# Fitting a nanobody to a PqqD family protein

This site on a PqqD family protein from Kribbella deserti poses a mixed chemical problem. A strand offers backbone hydrogen bonds, a neighboring helix sets an aspartate among leucines and histidines, and a loop adds an arginine. A binder has to cover nonpolar surface while accommodating the polar groups it takes out of water.

Target sequence: MADTATAAYSLPRYVYASITADGAMLLDTRRKGTWFTVNPTGAHLLRLLLAGATLDQAVTALAAFYGTDRTTIGIDMAHLATDLTLHGLLQQPAQVSGK

Starting nanobody (VHH, 124 residues): QVQLQESGGGLVQAGGSLRLSCATSTHELSRMTVAWFRQAPGKEREFVAVLSISGITADYANSVKNRFTISRDNAKNTVYLQMNSLKPEDTAVYYCAASYQFGLLRRLEEYANWGQGTQVTVSS

The predicted pose of the binder on its target:
């Protein structure tokens, strides 16, 4: 059903991103000359979210990949996703759907 | 390029309080991760506190948890470190640091922009 095929995280149209294994750089084209960065773990999160993973799925994959406690990495990654969203550099699922 | 300036340091008795300020006229701190570090004589610079870019999340070194609070006043473009229940072991030069990198950045090498520091001296 539609709720199980939820919209993915996405980049707003005004964000230009370079996402690699070494990290990410994000440019908010609404504001001159400021590149934001994200470390390699955060860039890995972004790749998973933009590829369609839910936050929960992405955290599970990251915990397995880095061999770390899921609760600890999950808190950090949720805060990162929230920070990016509040700064307008990431769009959450359903926040952009046409209501 | 980011020109950070700390203030509010000084001499205080053990058990007292101080509030440090970190400000800049060149950039918006509300768009940066901001942290406090400190360096005691003969020691490495160590993490004290960090505030996420959104200002929603903070983290602290274990030695200062429940005594220190990091906060931000966006109208004044200033980040604060409220230090309560001060101990002689808190004596150090305190530095603010800022980055456009998202995350709770606790490592010294994650920051390229530093203030010049403010001395805090806690007498017993």
């Amino acid at each position: 059903m539609a709720d199980t095929a939820t919209a993915a995280y996405s980049l707003p149209r005004y964000v230009y991103a370079s996402i690699t294994a070494d990290g990410a750089m994000l440019l908010d084209t609404r504001r001159k000359g400021t590149w934001f960065t994200v470390n390699p773990t955060g860039a890995h999160l972004l790749r998973l979210l933009l590829a369609g993973a839910t936050l929960d799925q992405a955290v599970t994959a990251l915990a397995a990949f880095y061999g770390t406690d899921r609760t600890t990495i999950g808190i950090d990654m949720a805060h990162l996703a929230t920070d990016l969203t509040l700064h307008g550099l990431l769009q959450q699922p359903a926040q952009v759907s046409g209501k | 390029q980011v020109q950070l300036q700390e203030s509010g340091g000084g001499l205080v008795q053990a058990g007292g309080s101080l509030r440090l300020s970190c400000a800049t006229s060149t950039h918006e701190l509300s768009r940066m991760t901001v942290a406090w570090f400190r360096q005691a004589p003969g020691k490495e610079r160590e993490f004290v506190a960090v505030l996420s870019i959104s200002g929603i999340t903070a983290d602290y070194a274990n030695s200062v948890k429940n005594r220190f609070t990091i906060s931000r006043d966006n109208a004044k473009n200033t980040v604060y470190l409220q230090m309560n229940s001060l101990k002689p072991e808190d004596t150090a030069v305190y530095y603010c640091a800022a980055s456009y990198q998202f995350g709770l950045l606790r490592r010294l090498e994650e920051y390229a922009n530093w203030g010049q520091g403010t001395q805090v001296t806690v007498s017993s």

All complexes here are modeled, and the binding outcomes are predictions drawn from them. Numbering runs sequentially along each chain, without an antibody scheme, and swaps always refer to the binder.

At the start, the binder's CDR1 lies by target R31, its CDR2 follows the helix from target H79 to H87, and its CDR3 pairs with the backbone of target T37. The baseline is the best design so far.

## Across the strand and helix

Trial 1. With S30Y+T57Y+F102I present, the binder's hold is predicted to tighten. Binder Y30 gains a hydrogen bond to target R31, and binder Y57 reaches target T82 as well as H79. Binder I102 gives up the phenylalanine's contacts with target D83, H87 and L89, but keeps F36, V38, L80, L84 and the backbone bond to T37. No swap earns individual credit, and all three enter the baseline.

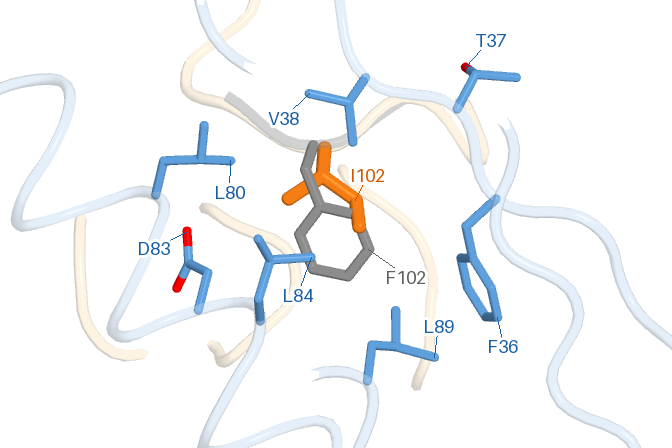
F102I near target F36, L80 and L84, with the old side chain gray, the new one orange and target residues blue. Dashes in these pictures mark polar contacts in a single prediction; the text follows the consensus of the predictions, so the two can differ.

Trial 2. The predicted effect of R31W+I53Y+Y57M on binding is strongly detrimental. In the baseline, binder R31 hydrogen-bonds to target T34, binder I53 rests against target F36, D83 and H87, and binder Y57 lies along the helix. The variant has no reliable placement, so crowding by the new rings is only a guess.

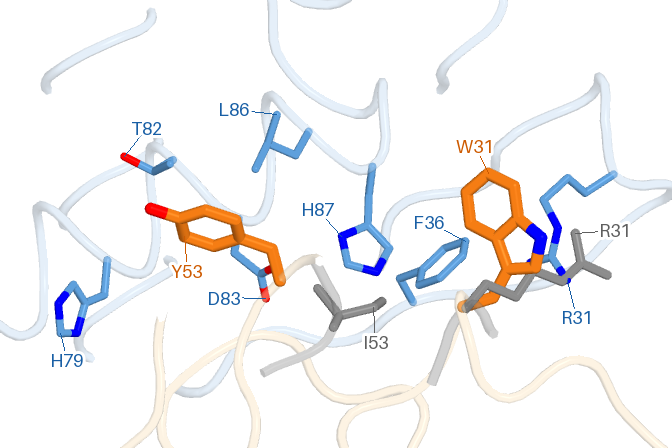
R31W+I53Y with target R31, F36, D83 and H87.

Trial 3. I'd call R31Q+Y100K a predicted winner for binding, and it becomes the baseline. Binder Q31 loses the arginine's hydrogen bond to target T34 and only grazes the surface. Binder K100 keeps the backbone bond to target T37 without the tyrosine's contact with F36. Relief of repulsion between binder R31 and target R31 may outweigh these losses, though the swaps are not separated.

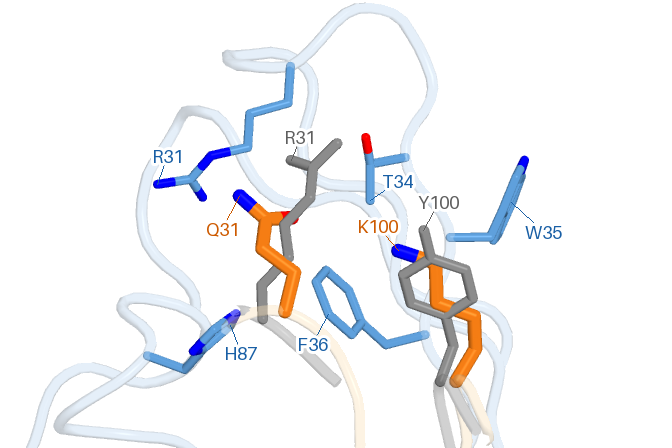
R31Q+Y100K with target R31, T34, W35, F36 and H87.

Trial 4. Against the baseline, the computed outcome for I53P+Y57T is a large loss. Binder I53 and Y57 together cover target F36, H79, T82, D83 and H87, whereas the variant settles into no dependable pose. Proline may distort CDR2, and threonine offers less surface than tyrosine.

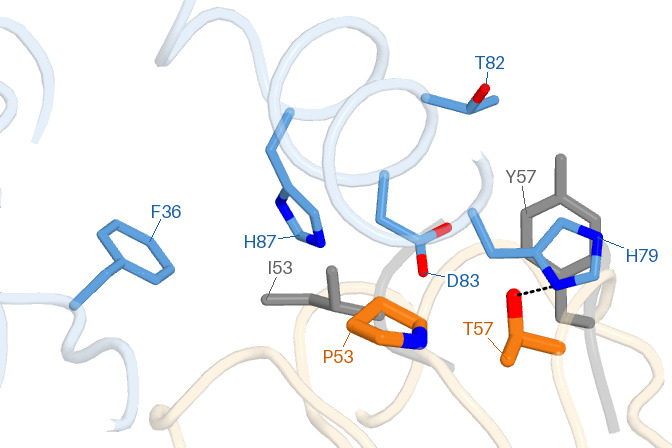
I53P+Y57T with target F36, H79, T82, D83 and H87.

Trial 5. For this binder, Y57G+K100G severely hinders predicted binding. Binder G57 loses the ring's contacts with target H79, T82 and D83, although binder L104 now meets H79. Binder G100 retains the backbone bond to target T37. Lost helix coverage and more flexible loops are both plausible causes.

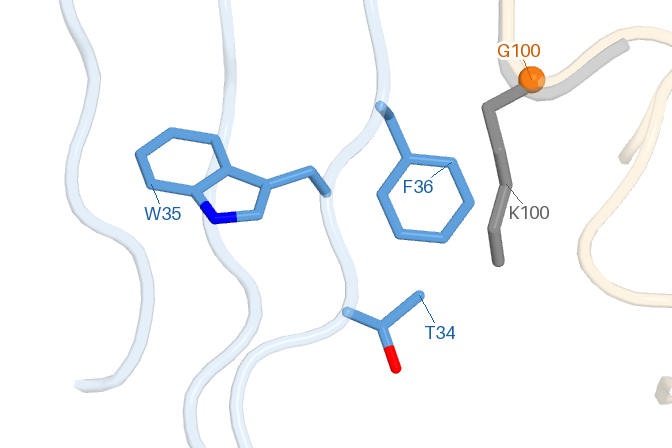
K100G beside target T34, W35 and F36.

Trial 6. S54L+I102N is expected to strongly disfavor complex formation. No trustworthy pose emerges. Leucine removes the hydroxyl with which binder S54 bonds to target D83, while asparagine puts an amide where binder I102 meets target F36, L80 and L84. Either mismatch could be responsible.

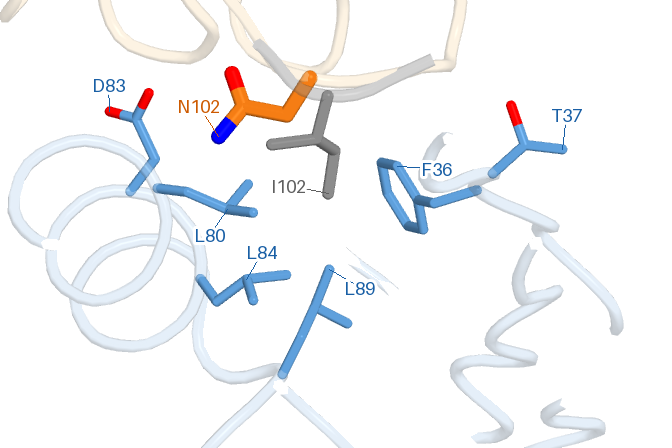
I102N, laid onto the earlier design's pose, among target F36, L80 and L84.

## The helix surface and the arginine loop

Trial 7. Provided I56V+L105P is present, the modeled hold tightens, and both swaps carry forward. Binder V56 touches target L86 as isoleucine does, and binder position 105 has no lasting target contact with either side chain. Binder I53 loses contact with target D83. The contacts do not explain the gain, though proline might stiffen CDR3.

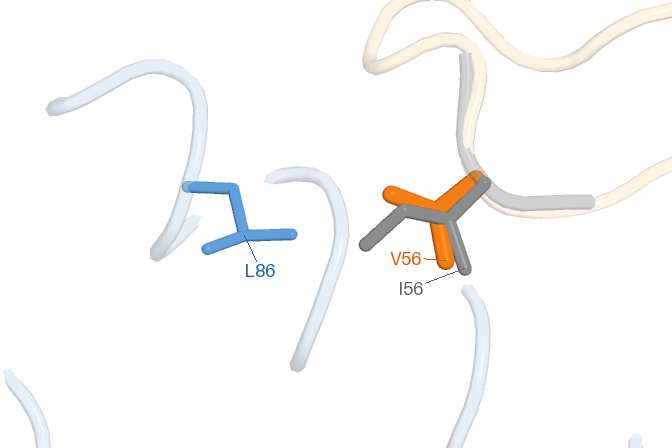
I56V beside target L86.

Trial 8. The effect of Y30L on predicted binding is about neutral, so the baseline keeps tyrosine. Leucine loses the hydrogen bond to target R31 and only brushes target H87. New contacts may compensate: binder Q31 bonds to target H87, and binder I102 reaches target L89.

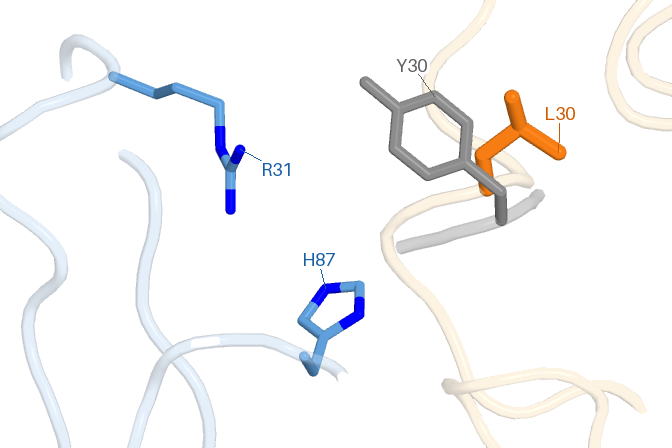
Y30L with target R31 and H87.

Trial 9. I'd call Y57D a predicted loser for binding. Binder Y57 spans target H79, T82 and D83, but aspartate retains only H79. This isolated swap suggests that the ring's breadth matters, that a negative charge near target D83 is unwelcome, or both.

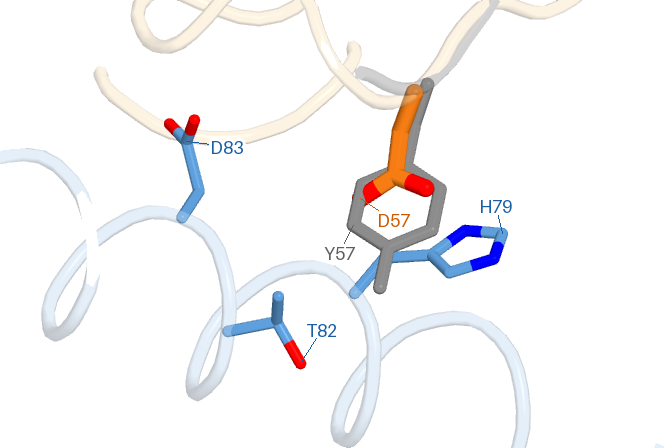
Y57D against target H79, T82 and D83.

## The strand edge and its neighbors

Trial 10. The computed outcome for Q31Y+Q101S+E110N, relative to the baseline, is a large loss. Binder Y31 improves on glutamine's light touch, bonding to target R31 and leaning on T34 and F36. However, binder S101 loses the backbone hydrogen bond to target T37, and binder N110 loses a faint contact with target N39. Added contacts in one loop do not guarantee a better design.

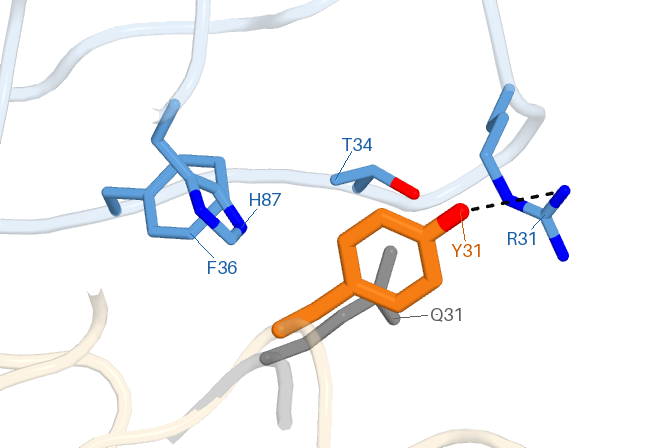
Q31Y with target R31, T34, F36 and H87.

Trial 11. In this binder, Q101N hinders predicted binding. The shorter amide keeps the backbone bond to target T37 and adds a hydrogen bond to the backbone of target N39. These contacts leave the decline unexplained.

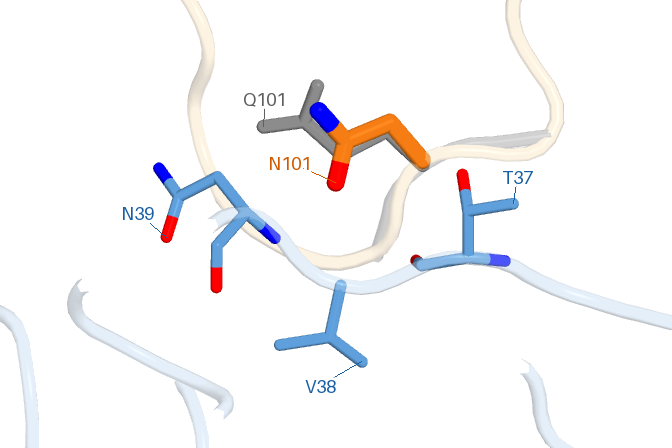
Q101N alongside target T37, V38 and N39.

Trial 12. Q101E+I102S is predicted to disfavor complex formation heavily. Binder Q101 and I102 both bond to target T37 in the baseline, but the variant cannot be placed with confidence. Serine is probably too small and polar for target F36, L80 and L84, although glutamate's charge may also contribute.

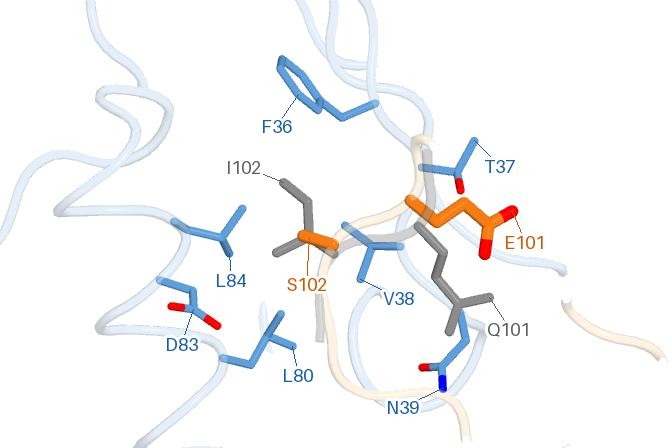
Q101E+I102S, laid onto the earlier design's pose, near target F36, T37, L80 and L84.

## Around target R31 and D83

Trial 13. With Y30F+S52N present, the hold is expected to loosen. Lacking the hydroxyl, binder F30 loses the bond to target R31, while binder N52 preserves serine's bond to target D83. Since Y30L loses that same arginine bond at no clear cost, suspicion falls on the bulkier N52, but this remains an inference.

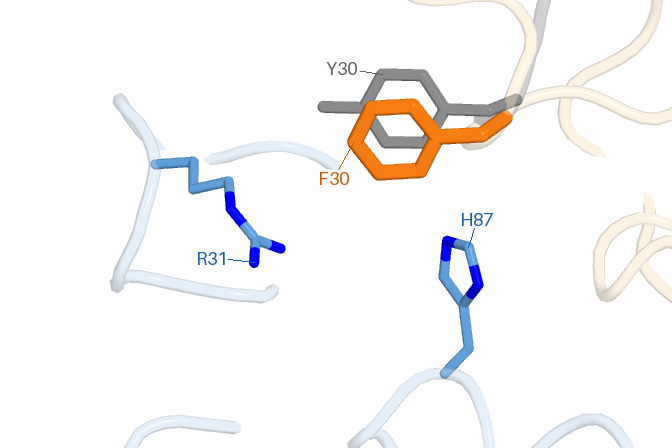
Y30F with target R31 and H87.

Trial 14. The computed effect of Q31D on binding is favorable, and it joins the baseline. Where glutamine only skims the surface, binder D31 forms a salt bridge with target R31, hydrogen-bonds to H87 and sits against F36. Charge complementarity is the likely reason: a position that starts out positive now offers the target's arginine a negative partner.

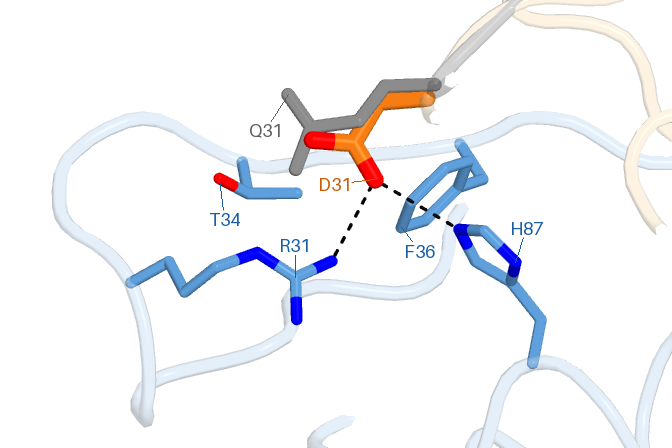
Q31D among target R31, T34, F36 and H87.

Trial 15. I'd call S54K a heavy loser for predicted binding. Lysine touches target L86 and H87 but makes no salt bridge with D83. The hydrogen bonds from binder S54 and S52 to that aspartate both disappear. It seems to suit small hydroxyls at close range better than a long, positive side chain.

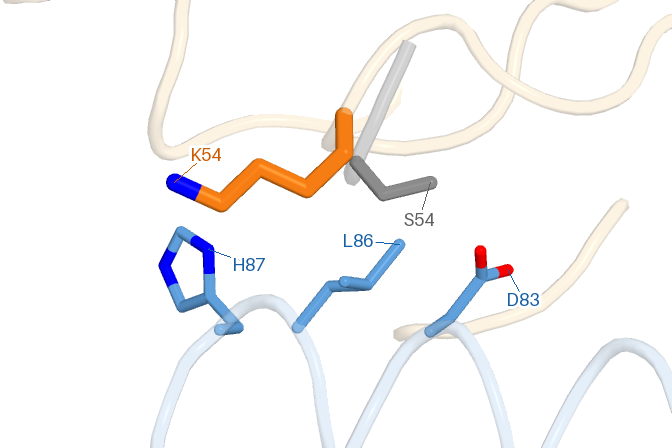
S54K beside target D83, L86 and H87.

## Target F36 and the helix leucines

Trial 16. Compared with the baseline, I53Q+V56Y+G103S gives a large predicted loss. Binder Q53 keeps target H87 but loses F36, and binder Y56 loses valine's slight contact with target L86. Binder position 103 shifts from grazing target L80 to grazing N39. Reduced nonpolar contact may matter, but no single swap can be blamed.

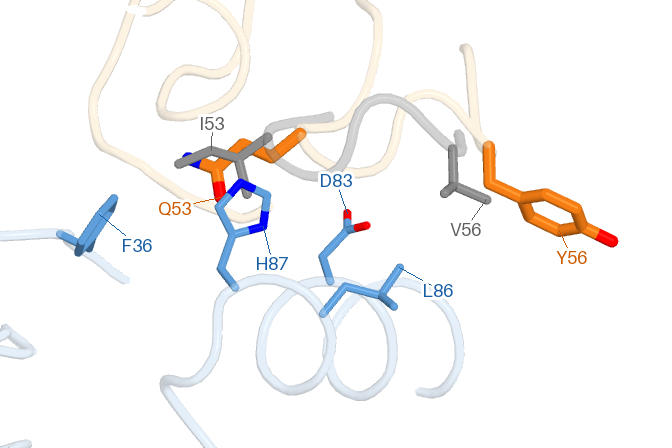
I53Q+V56Y with target F36, D83, L86 and H87.

Trial 17. For this binder, Y30L+V56I+I102T greatly hinders modeled binding. No convincing pose is found. Y30L is neutral in an earlier baseline, and binder I56 is compatible with earlier complexes. That points tentatively to binder T102, which would bring a hydroxyl to the nonpolar patch of target F36, L80 and L84.

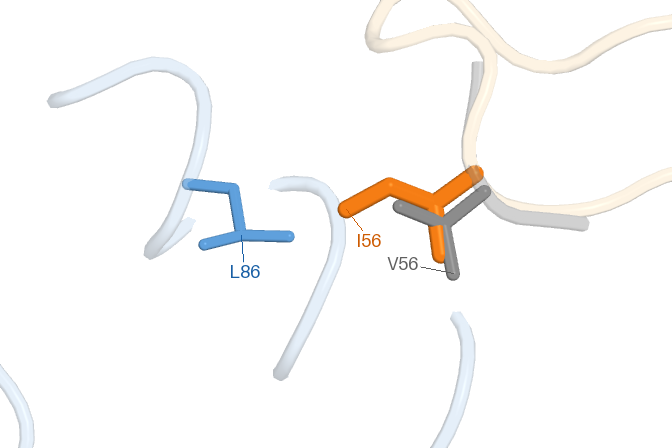
V56I, laid onto the earlier design's pose, beside target L86.

Trial 18. D31S+I53T is expected to disfavor complex formation sharply. Binder S31 still touches target F36 but loses the salt bridge to R31 and the hydrogen bond to H87. Binder T53 keeps target H87 and loses F36. Elsewhere, binder Y57 parts from target D83, and binder K100 loses its bond to the backbone of target W35. Both swaps plausibly contribute.

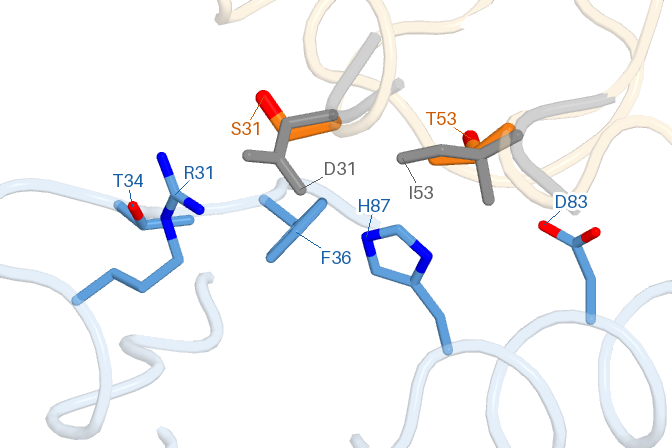
D31S+I53T with target R31, F36, D83 and H87.

## The whole interface

The best design comes from trial 14 and carries S30Y+R31D+I56V+T57Y+Y100K+F102I+L105P relative to the start. It is predicted to bind far better than the starting nanobody, with a confidently modeled interface.

Final sequence: QVQLQESGGGLVQAGGSLRLSCATSTHELYDMTVAWFRQAPGKEREFVAVLSISGVYADYANSVKNRFTISRDNAKNTVYLQMNSLKPEDTAVYYCAASKQIGLPRRLEEYANWGQGTQVTVSS

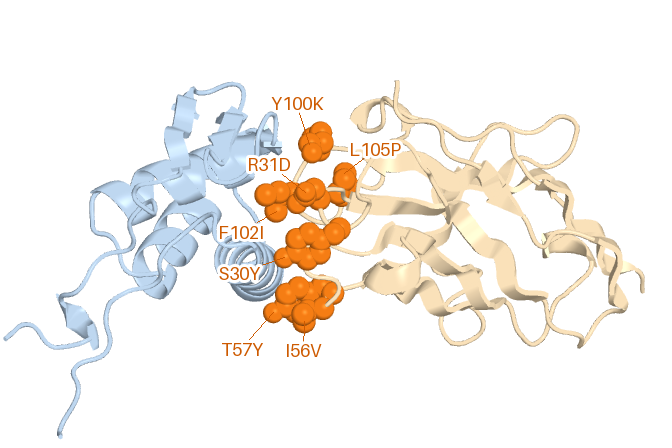
The final complex, with the target pale blue, the binder pale orange and side chains that differ from the start as orange spheres.

Along the strand, the predictions favor backbone hydrogen bonds from binder positions 100 to 102 to target T37, with glutamine preferred over asparagine at 101. Binder position 102 calls for a nonpolar side chain such as isoleucine against target F36, L80 and L84.

Along the helix, they favor serines at binder positions 52 and 54 for target D83, isoleucine at 53 for target F36 and H87, and a broad tyrosine at 57 across target H79, T82 and D83. Opposite target R31, they favor aspartate at binder position 31, while position 30 appears more tolerant.

The predictions argue against lysine at binder position 54 and aspartate at 57. Polar replacements at 53 and 102 also look worth avoiding, although that evidence comes entirely from combined swaps.